Interviewer: What is the target, and where does the binder sit?

Designer: The target is a head-tail connector protein from an unclassified Novosphingobium. The binder, a 64-residue minibinder, is modelled against a site made of strands, neighbouring loops and a short helical stretch.

Interviewer: The target sequence is: MGLTLITPATDAPITRAEVKVWARISADNTAFDELIDQIIPGAVRSIEQYTGKTFSEQVWRLTLDGFCSVITLPRGPVTAIDSFTYLDDNGVSRDVLTSVYVLDLTCSPQRILLAPNAAWPSYQNRLSVVTVEFRTKLLDDNAAADMKQAMIMLAAHMFDNPLDGEIPTGIRAKLSPYRDLVI

The starting binder is: SIPGYFRYQLIRFGKYKLEVKQSKKDKNRFLLILKDKDDEEVERAEVNSPEELDKKVEEIKARQ

This is the structural model for those sequences.
């Protein structure tokens, strides 16, 4: 099973100015601007990885070594399936027919399920035979506000504590409602 | 949300998104709603079998 980001976000969810306010750096003090710019992507990535949720629209590729009745999508919230393909017995890439599967958005992590009375197609016996490309974006305004605040707080923390590789306990507690259950 | 239907699929292609919903009363009935990049409905169709669903999806994707 492999997960790859194939279309990254086009926008940063937080700004240098927002981080400077939280870090108590005057807007006129530009001495740390480049450092803060370097910190922001890591802070954003850390919060998104911790929650399994993406603030901005992104496209991910999941590769599997076969079909199963439940395919868990490890990033969310899922807004669409861009492609769902497999290599048939002759090694030819084919789309999984729309009628065969259901996109289950009722839980997190979200899932692709085999439709009732359907069967997965015959596929080549090989690694990485199934590919799902799926699109994610956080749509809930309250969750988005909480995640944005967590990103700002983490960026300011990383600025003040460059040797600390962990998300502080207070930030983790704020994000706890948005984390997926790990089984 | 459309009364009497469950969400079945959300399929993205190009600038479009195709929502597929399944009737609660008749599991072979599907409603397809094509939306553009601004989330505005462009087209709507209803089909009465999984086979018709697959054909209709291919027709819509081929036109766009």
């Amino acid at each position: 099973m492999g997960l790859t980001l194939i279309t990254p976000a086009t926008d940063a969810p937080i700004t240098r100015a927002e981080v400077k306010v939280w870090a108590r750096i005057s807007a006129d003090n530009t001495a740390f601007d480049e450092l803060i710019d370097q910190i922001i992507p890591g802070a954003v990535r850390s919060i998104e990885q911790y929650t399994g949720k993406t603030f901005s629209e992104q496209v991910w590729r999941l590769t599997l070594d076969g079909f199963c009745s439940v395919i868990t999508l490890p990033r969310g919230p899922v807004t669409a399936i861009d492609s769902f393909t497999y290599l048939d017995d002759n090694g030819v890439s084919r789309d999984v027919l729309t009628s065969v599967y259901v996109l289950d958005l009722t839980c997190s992590p979200q899932r692709i399920l085999l439709a009732p009375n359907a069967a997965w197609p015959s596929y080549q016996n090989r690694l990485s035979v199934v590919t799902v490309e799926f699109r994610t974006k956080l749509l809930d305004d309250n969750a988005a506000a909480d995640m944005k605040q967590a990103m700002i707080m983490l960026a300011a923390h990383m600025f003040d504590n460059p040797l600390d590789g962990e998300i502080p306990t207070g930030i983790r507690a704020k994000l706890s409602p948005y984390r997926d259950l790990v089984i | 949300s459309i009364p009497g239907y469950f969400r079945y699929q959300l399929i993205r292609f190009g600038k479009y998104k195709l929502e597929v919903k399944q009737s609660k009363k008749d599991k072979n009935r599907f409603l397809l709603i094509l939306k553009d990049k601004d989330d505005e409905e462009v087209e709507r169709a209803e089909v009465n079998s999984p086979e018709e669903l697959d054909k209709k999806v291919e027709e819509i994707k081929a036109r766009q």

How do they meet?

Designer: The binder's first strand makes backbone hydrogen bonds with target Ile81 and Leu103, while its helix rests on target Thr98 and Ser99. All the structures and binding effects here are computed, and would take experiments to confirm. Each trial is compared with the reference, the best design so far.

Interviewer: Would the binder edits Gln9Met and Leu10Phe be a gain or a loss for binding?

Designer: A large predicted loss. Met9 touches more of the target but gives up Gln9's hydrogen bonds to the backbone of target Thr98 and Tyr101. Phe10 trades target Thr79 and Leu103 for Leu105. Either the missing bonds or the bulkier ring could be responsible.

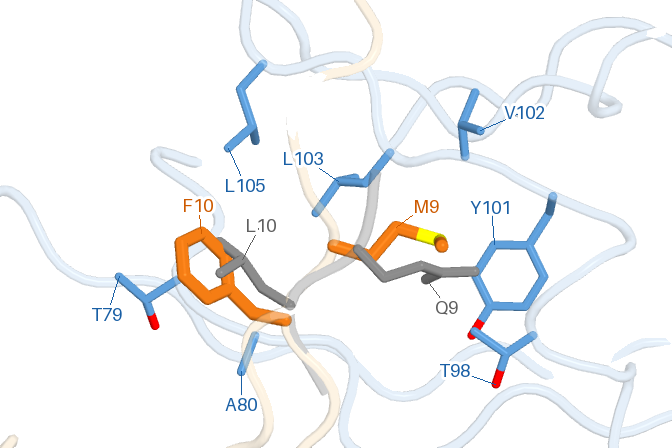
Binder edits Gln9Met and Leu10Phe, with old side chains gray, new ones orange, and target residues including Ala80, Thr98 and Tyr101 blue. Here and below, any dashes link polar atoms that lie close in one sampled model; the text counts only contacts that most of the models share.

Interviewer: Would you keep or drop Leu10Phe paired with Leu53Ile?

Designer: Drop it; predicted binding suffers badly. In the reference, binder Leu10 lies against target Thr79, Ala80 and Leu103, and binder Leu53 against target Thr98 and Ser99. The variant has no reliable placement, so its contacts are unknown, though Phe10 is common to both losses.

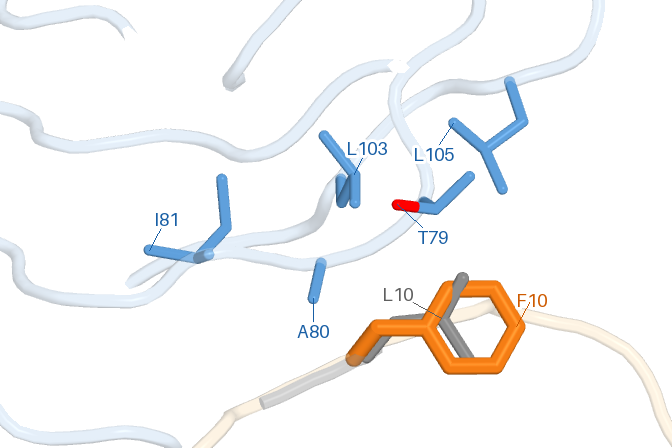
Binder edit Leu10Phe beside target Thr79, Ala80 and Leu103.

Interviewer: Does a variant with Ile11Arg and Arg12Met bind more tightly than the reference?

Designer: No, predicted binding is essentially unchanged. Arg11 exchanges contact with target Thr98 for hydrogen bonds to target Tyr101 and the Ile81 backbone. Met12 removes a positive charge near target Arg135. Lost packing at binder positions 7, 8 and 10 may offset those benefits. The starting design remains the reference.

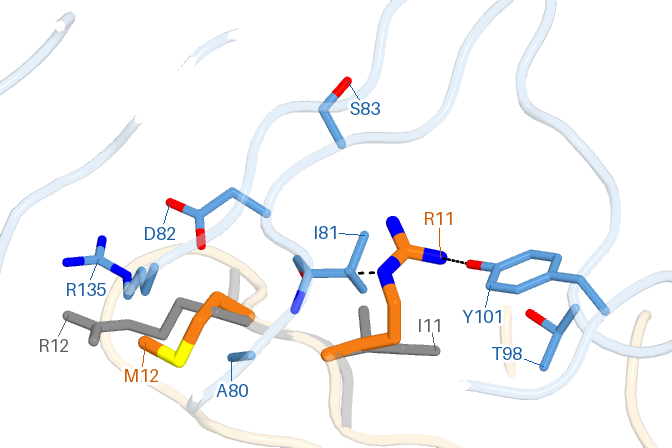
Binder edits Ile11Arg and Arg12Met near target Ile81, Tyr101 and Arg135.

Interviewer: Do Tyr8Phe and Leu10Ala strengthen or weaken the complex?

Designer: They are predicted to strengthen it, and both enter the reference. Phe8 loses the hydrogen bond to the target Ser99 backbone but still lies against Ser99 and Val102. Ala10 lets go of target Thr79 and Leu103, keeping its contact with Ala80 and its backbone bond to Ile81. A smaller side chain may let the strand settle more comfortably, but the two effects aren't separated.

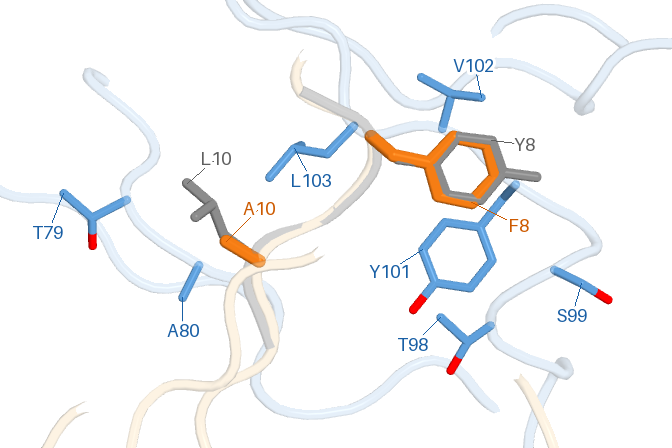
Binder edits Tyr8Phe and Leu10Ala with target Ala80, Ser99 and Val102.

Interviewer: Are Gln9Asn and Arg12Trp likely to strengthen binding?

Designer: Yes, an improvement is predicted, and both are carried forward. Asn9 keeps the bonds to the backbone of target Thr98 and Tyr101 with a shorter, less flexible side chain, although a bond to the Tyr101 side chain goes. Trp12 rests on target Asp82 and Arg135 as arginine does, without the like charge. Binder Lys17 also gains contact with target Ala80. Either edit could be helping.

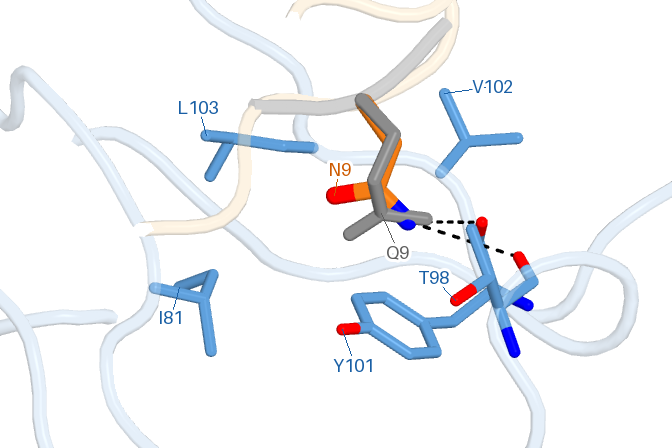
Binder edit Gln9Asn beside target Thr98 and Tyr101.

Interviewer: Would you class Asn9Phe with Val57Ile as affinity-enhancing, affinity-reducing or neutral?

Designer: Strongly affinity-reducing in the prediction, with no dependable bound structure. Phenylalanine cannot reproduce Asn9's side-chain hydrogen bonds, and isoleucine adds bulk where binder Val57 meets target Thr98. Both could disturb the fit around that threonine.

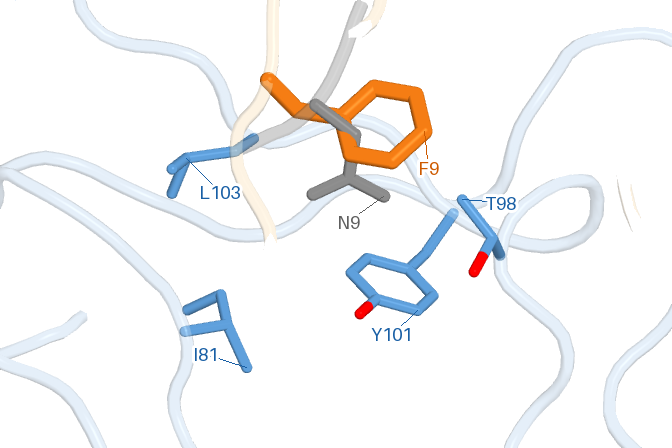
Binder edit Asn9Phe, laid onto the reference pose, near target Thr98 and Tyr101.

Interviewer: Is Ala10Thr with Ile11Lys a gain or a loss?

Designer: Neither, as computed, so the reference stays. Thr10 keeps alanine's contacts. Lys11 still touches target Thr98 and adds a hydrogen bond to Tyr101, while binder Lys61 forms a salt bridge with target Asp95. Perhaps in balance, binder Asn9 loses its bond to the target Thr98 backbone.

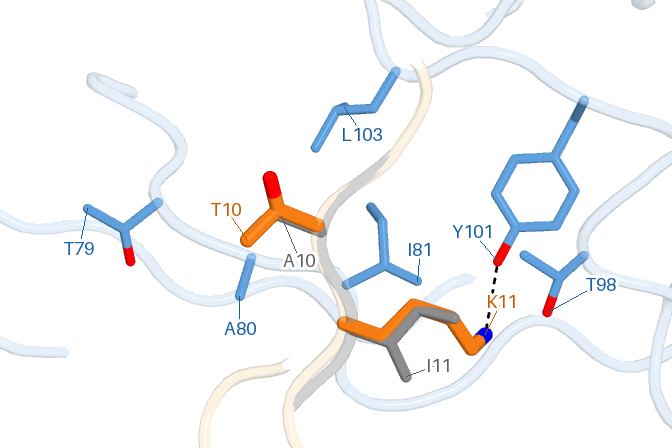
Binder edits Ala10Thr and Ile11Lys with target Ala80, Thr98 and Tyr101.

Interviewer: Keep or drop Ala10Leu with Asp54Pro?

Designer: Drop it; binding is expected to suffer greatly, and the binder cannot be placed with confidence. Binder Asp54, in the helix, hydrogen-bonds to the backbone of target Thr98 and Ser99 and to the serine's side chain. Proline lacks that carboxylate and can distort a helix. Restoring leucine at position 10 may add to the cost.

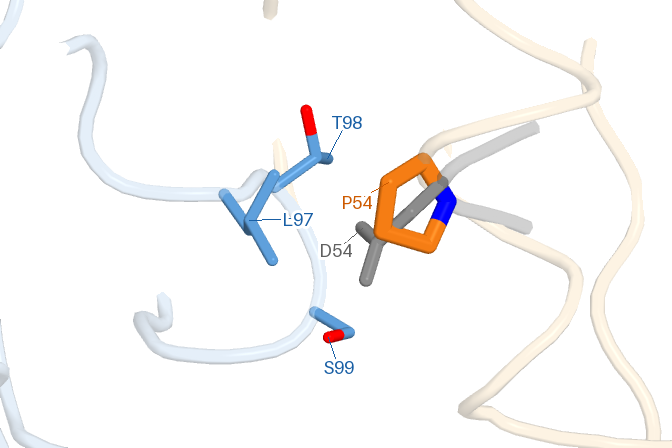
Binder edit Asp54Pro, overlaid on the reference pose, beside target Leu97, Thr98 and Ser99.

Interviewer: Do Ala10Glu and Trp12Leu give tighter binding?

Designer: No, modelled binding is far weaker. Glu10 keeps the backbone bond to target Ile81 but loses contact with Ala80. Leu12 retains tryptophan's partners and adds target Ala80, while binder Asn9 loses its bond to target Thr98. A charge may be unwelcome in the largely nonpolar surroundings of position 10, though leucine could contribute.

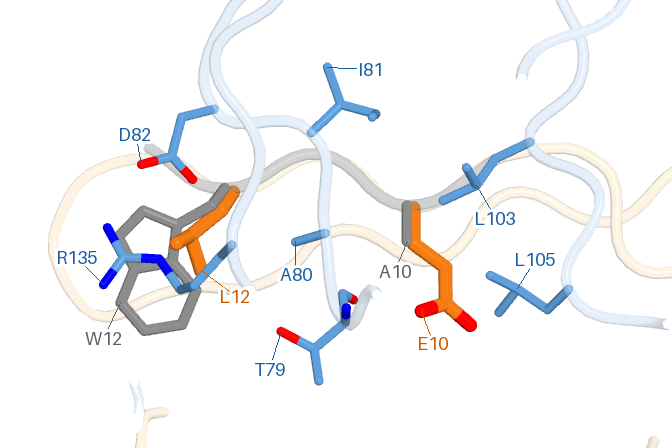
Binder edits Ala10Glu and Trp12Leu near target Ala80, Asp82 and Arg135.

Interviewer: Do Asp54Trp and Lys61Asp strengthen or weaken the complex?

Designer: They weaken it sharply in the prediction, leaving no trustworthy arrangement. Tryptophan puts a large ring where binder Asp54 bonds to target Thr98 and Ser99. Binder Lys61 only grazes target Asp95, but an aspartate there could repel it.

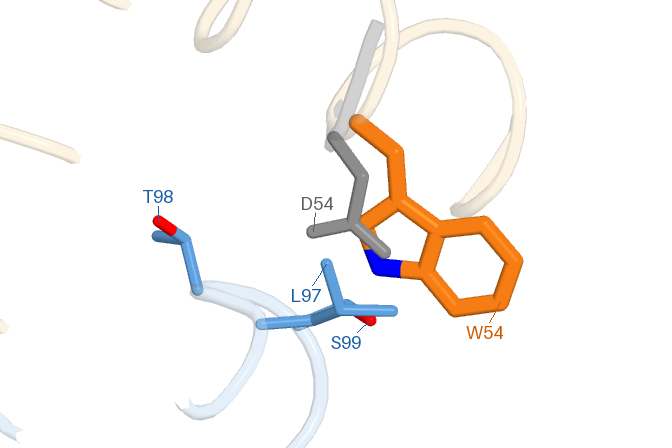
Binder edit Asp54Trp, placed on the reference pose, with target Leu97, Thr98 and Ser99.

Interviewer: Is Phe8Tyr with Lys17Arg likely to strengthen binding?

Designer: No, it is predicted to be about neutral. Tyr8 regains the bond to the target Ser99 backbone but loses phenylalanine's contact with target Ala115. On the binder's second strand, Arg17 only brushes target Ala80, which lysine rests against. This hints that Leu10Ala matters more than Tyr8Phe in their joint gain, without isolating it.

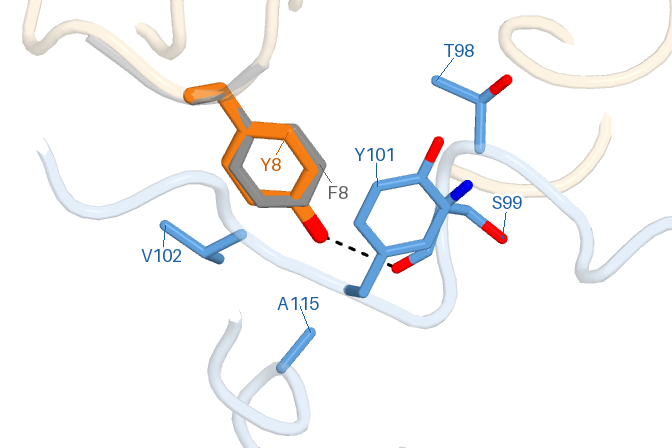
Binder edit Phe8Tyr beside target Ser99, Val102 and Ala115.

Interviewer: How would you classify Ala10Gly with Lys61Val?

Designer: As heavily affinity-reducing by computation, with no convincing placement. Glycine removes the methyl group that meets target Ala80 and may loosen the strand bonded to target Ile81. Valine removes a positive charge near target Asp95 and suits helices less well than lysine. Either could matter.

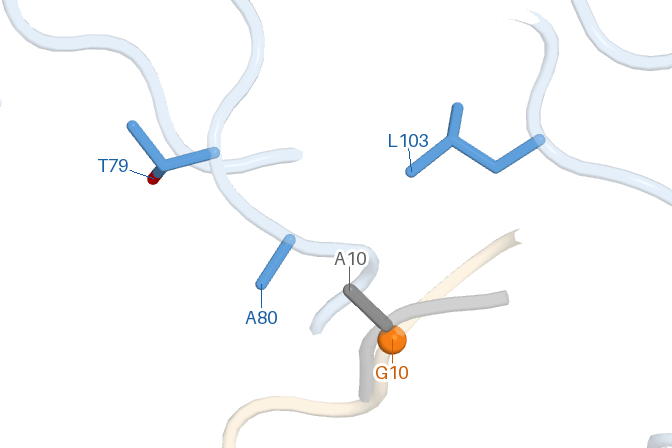
Binder edit Ala10Gly, laid onto the reference pose, near target Thr79, Ala80 and Leu103.

Interviewer: Would Ile11Leu and Lys17Gln be a gain or a loss?

Designer: Neither is predicted. Leu11 touches target Thr98 as isoleucine does. Gln17 stays against target Ala80 and adds a hydrogen bond to the Thr79 backbone, and binder Lys61 pairs with target Asp95. Such polar contacts may earn little because they compete with water. The reference is unchanged.

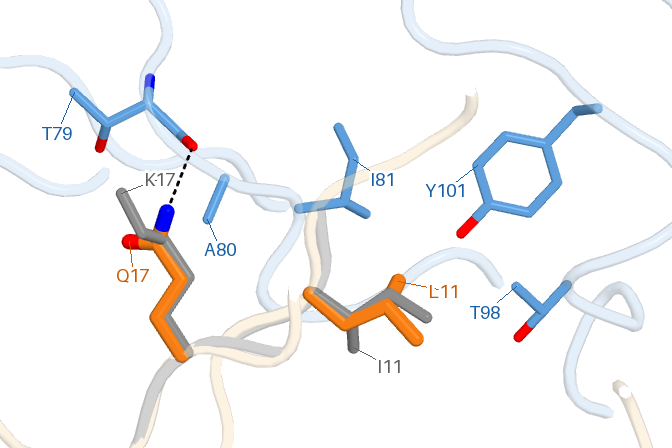
Binder edits Ile11Leu and Lys17Gln with target Thr79, Ala80 and Thr98.

Interviewer: Would you keep Ile11Arg with Trp12Arg?

Designer: Either way; computed binding hardly shifts, so the reference stands. Arg11 replaces packing with hydrogen bonds to target Thr98 and the Ile81 backbone. Arg12 gains a salt bridge to the target's Glu57 but brings positive charge back beside target Arg135, and these effects may cancel.

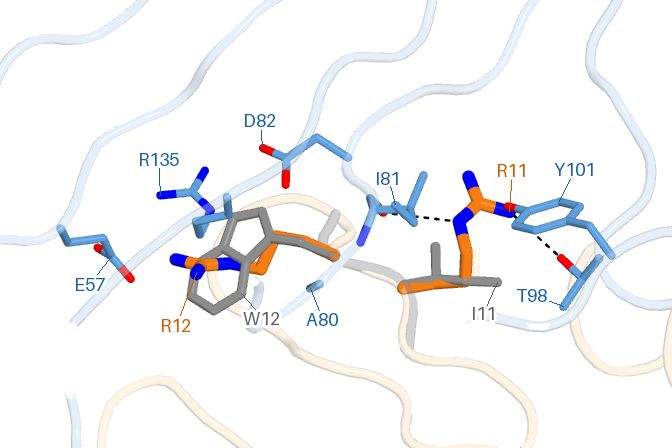
Binder edits Ile11Arg and Trp12Arg near target Glu57, Ile81, Thr98 and Arg135.

Interviewer: Does Ala10Thr with Ile11Val bind more tightly than the reference?

Designer: No, predicted binding is weaker. Thr10 again keeps alanine's contacts, but the shorter Val11 scarcely reaches target Thr98. Since threonine is tolerated alongside Lys11, the lost reach at position 11 is a plausible cause, although lysine could be masking a cost of threonine.

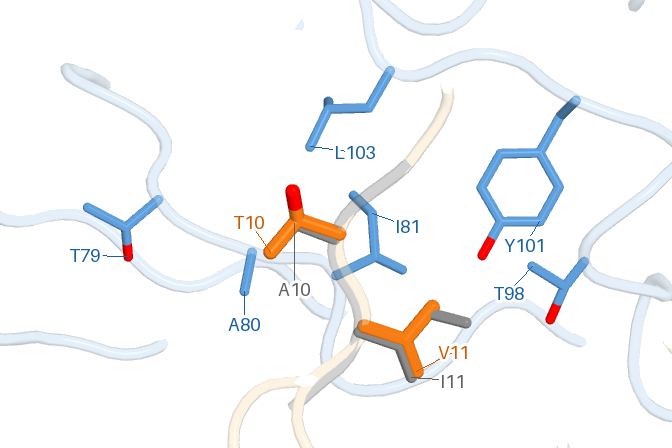
Binder edits Ala10Thr and Ile11Val beside target Ala80, Ile81 and Thr98.

Interviewer: Do Trp12Arg and Lys17Arg strengthen or weaken the complex?

Designer: They do neither in the prediction. Arg12 again pairs with target Glu57 while sitting near the like charge of target Arg135, and Arg17 has little contact with target Ala80. Tryptophan seems dispensable, which hints at Gln9Asn as the source of their shared gain, though no variant tests it alone.

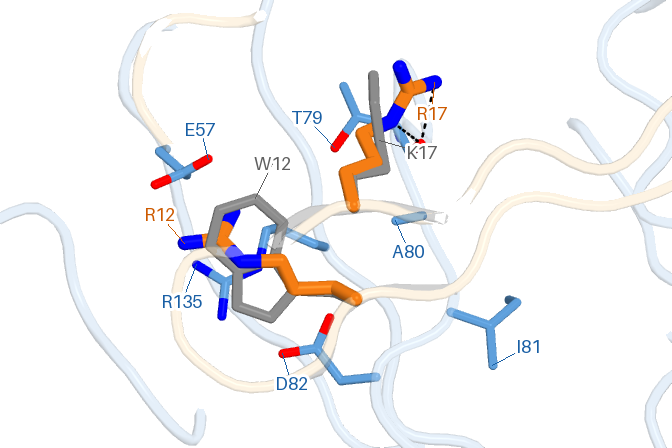
Binder edits Trp12Arg and Lys17Arg with target Glu57, Ala80 and Arg135.

Interviewer: Are Asp54Ser and Val57Leu likely to strengthen binding?

Designer: No, they are expected to weaken it greatly, and the bound position becomes uncertain. Serine is shorter than aspartate and uncharged, so it may fail to sustain the bonds to target Thr98 and Ser99. Leucine in place of binder Val57 may also crowd target Thr98.

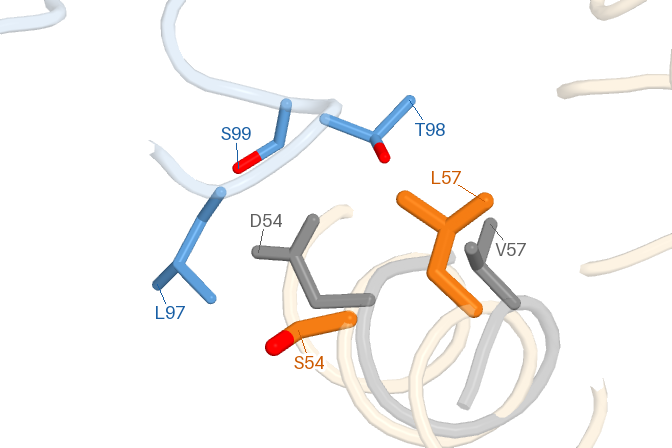
Binder edits Asp54Ser and Val57Leu, overlaid on the reference pose, near target Leu97, Thr98 and Ser99.

Interviewer: Which design comes out best overall?

Designer: The one carrying Tyr8Phe, Gln9Asn, Leu10Ala and Arg12Trp. It is predicted to bind far better than the start, with a confidently modelled interface.

Its sequence is: SIPGYFRFNAIWFGKYKLEVKQSKKDKNRFLLILKDKDDEEVERAEVNSPEELDKKVEEIKARQ

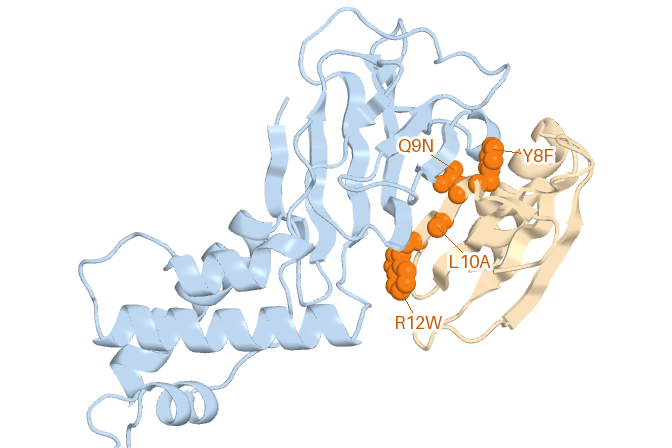
The whole final complex, with the target pale blue, the binder pale orange, and side chains that differ from the start as orange spheres.

Interviewer: So what does this target want from a binder?

Designer: The predictions favor a strand whose backbone bonds to target Leu103 through binder position 8, and to target Ile81 through positions 10 and 12. Along it, they favor an aromatic ring at 8, a short amide at 9 to bond with the backbone of target Thr98 and Tyr101, and alanine at 10 against target Ala80. Binder position 11 accepts isoleucine, leucine, lysine or arginine, all long enough to reach the target, and positions 12 and 17 also tolerate several side chains. In the binder's helix, the predictions favor keeping Asp54 bonded to target Thr98 and Ser99, with Val57 alongside.

The things to avoid are inferred from paired edits: hydrophobic replacements at binder position 9, glycine or large or acidic residues at 10, valine at 11, replacing Asp54, and extra bulk at 57. Added hydrogen bonds or salt bridges do not by themselves promise better predicted binding.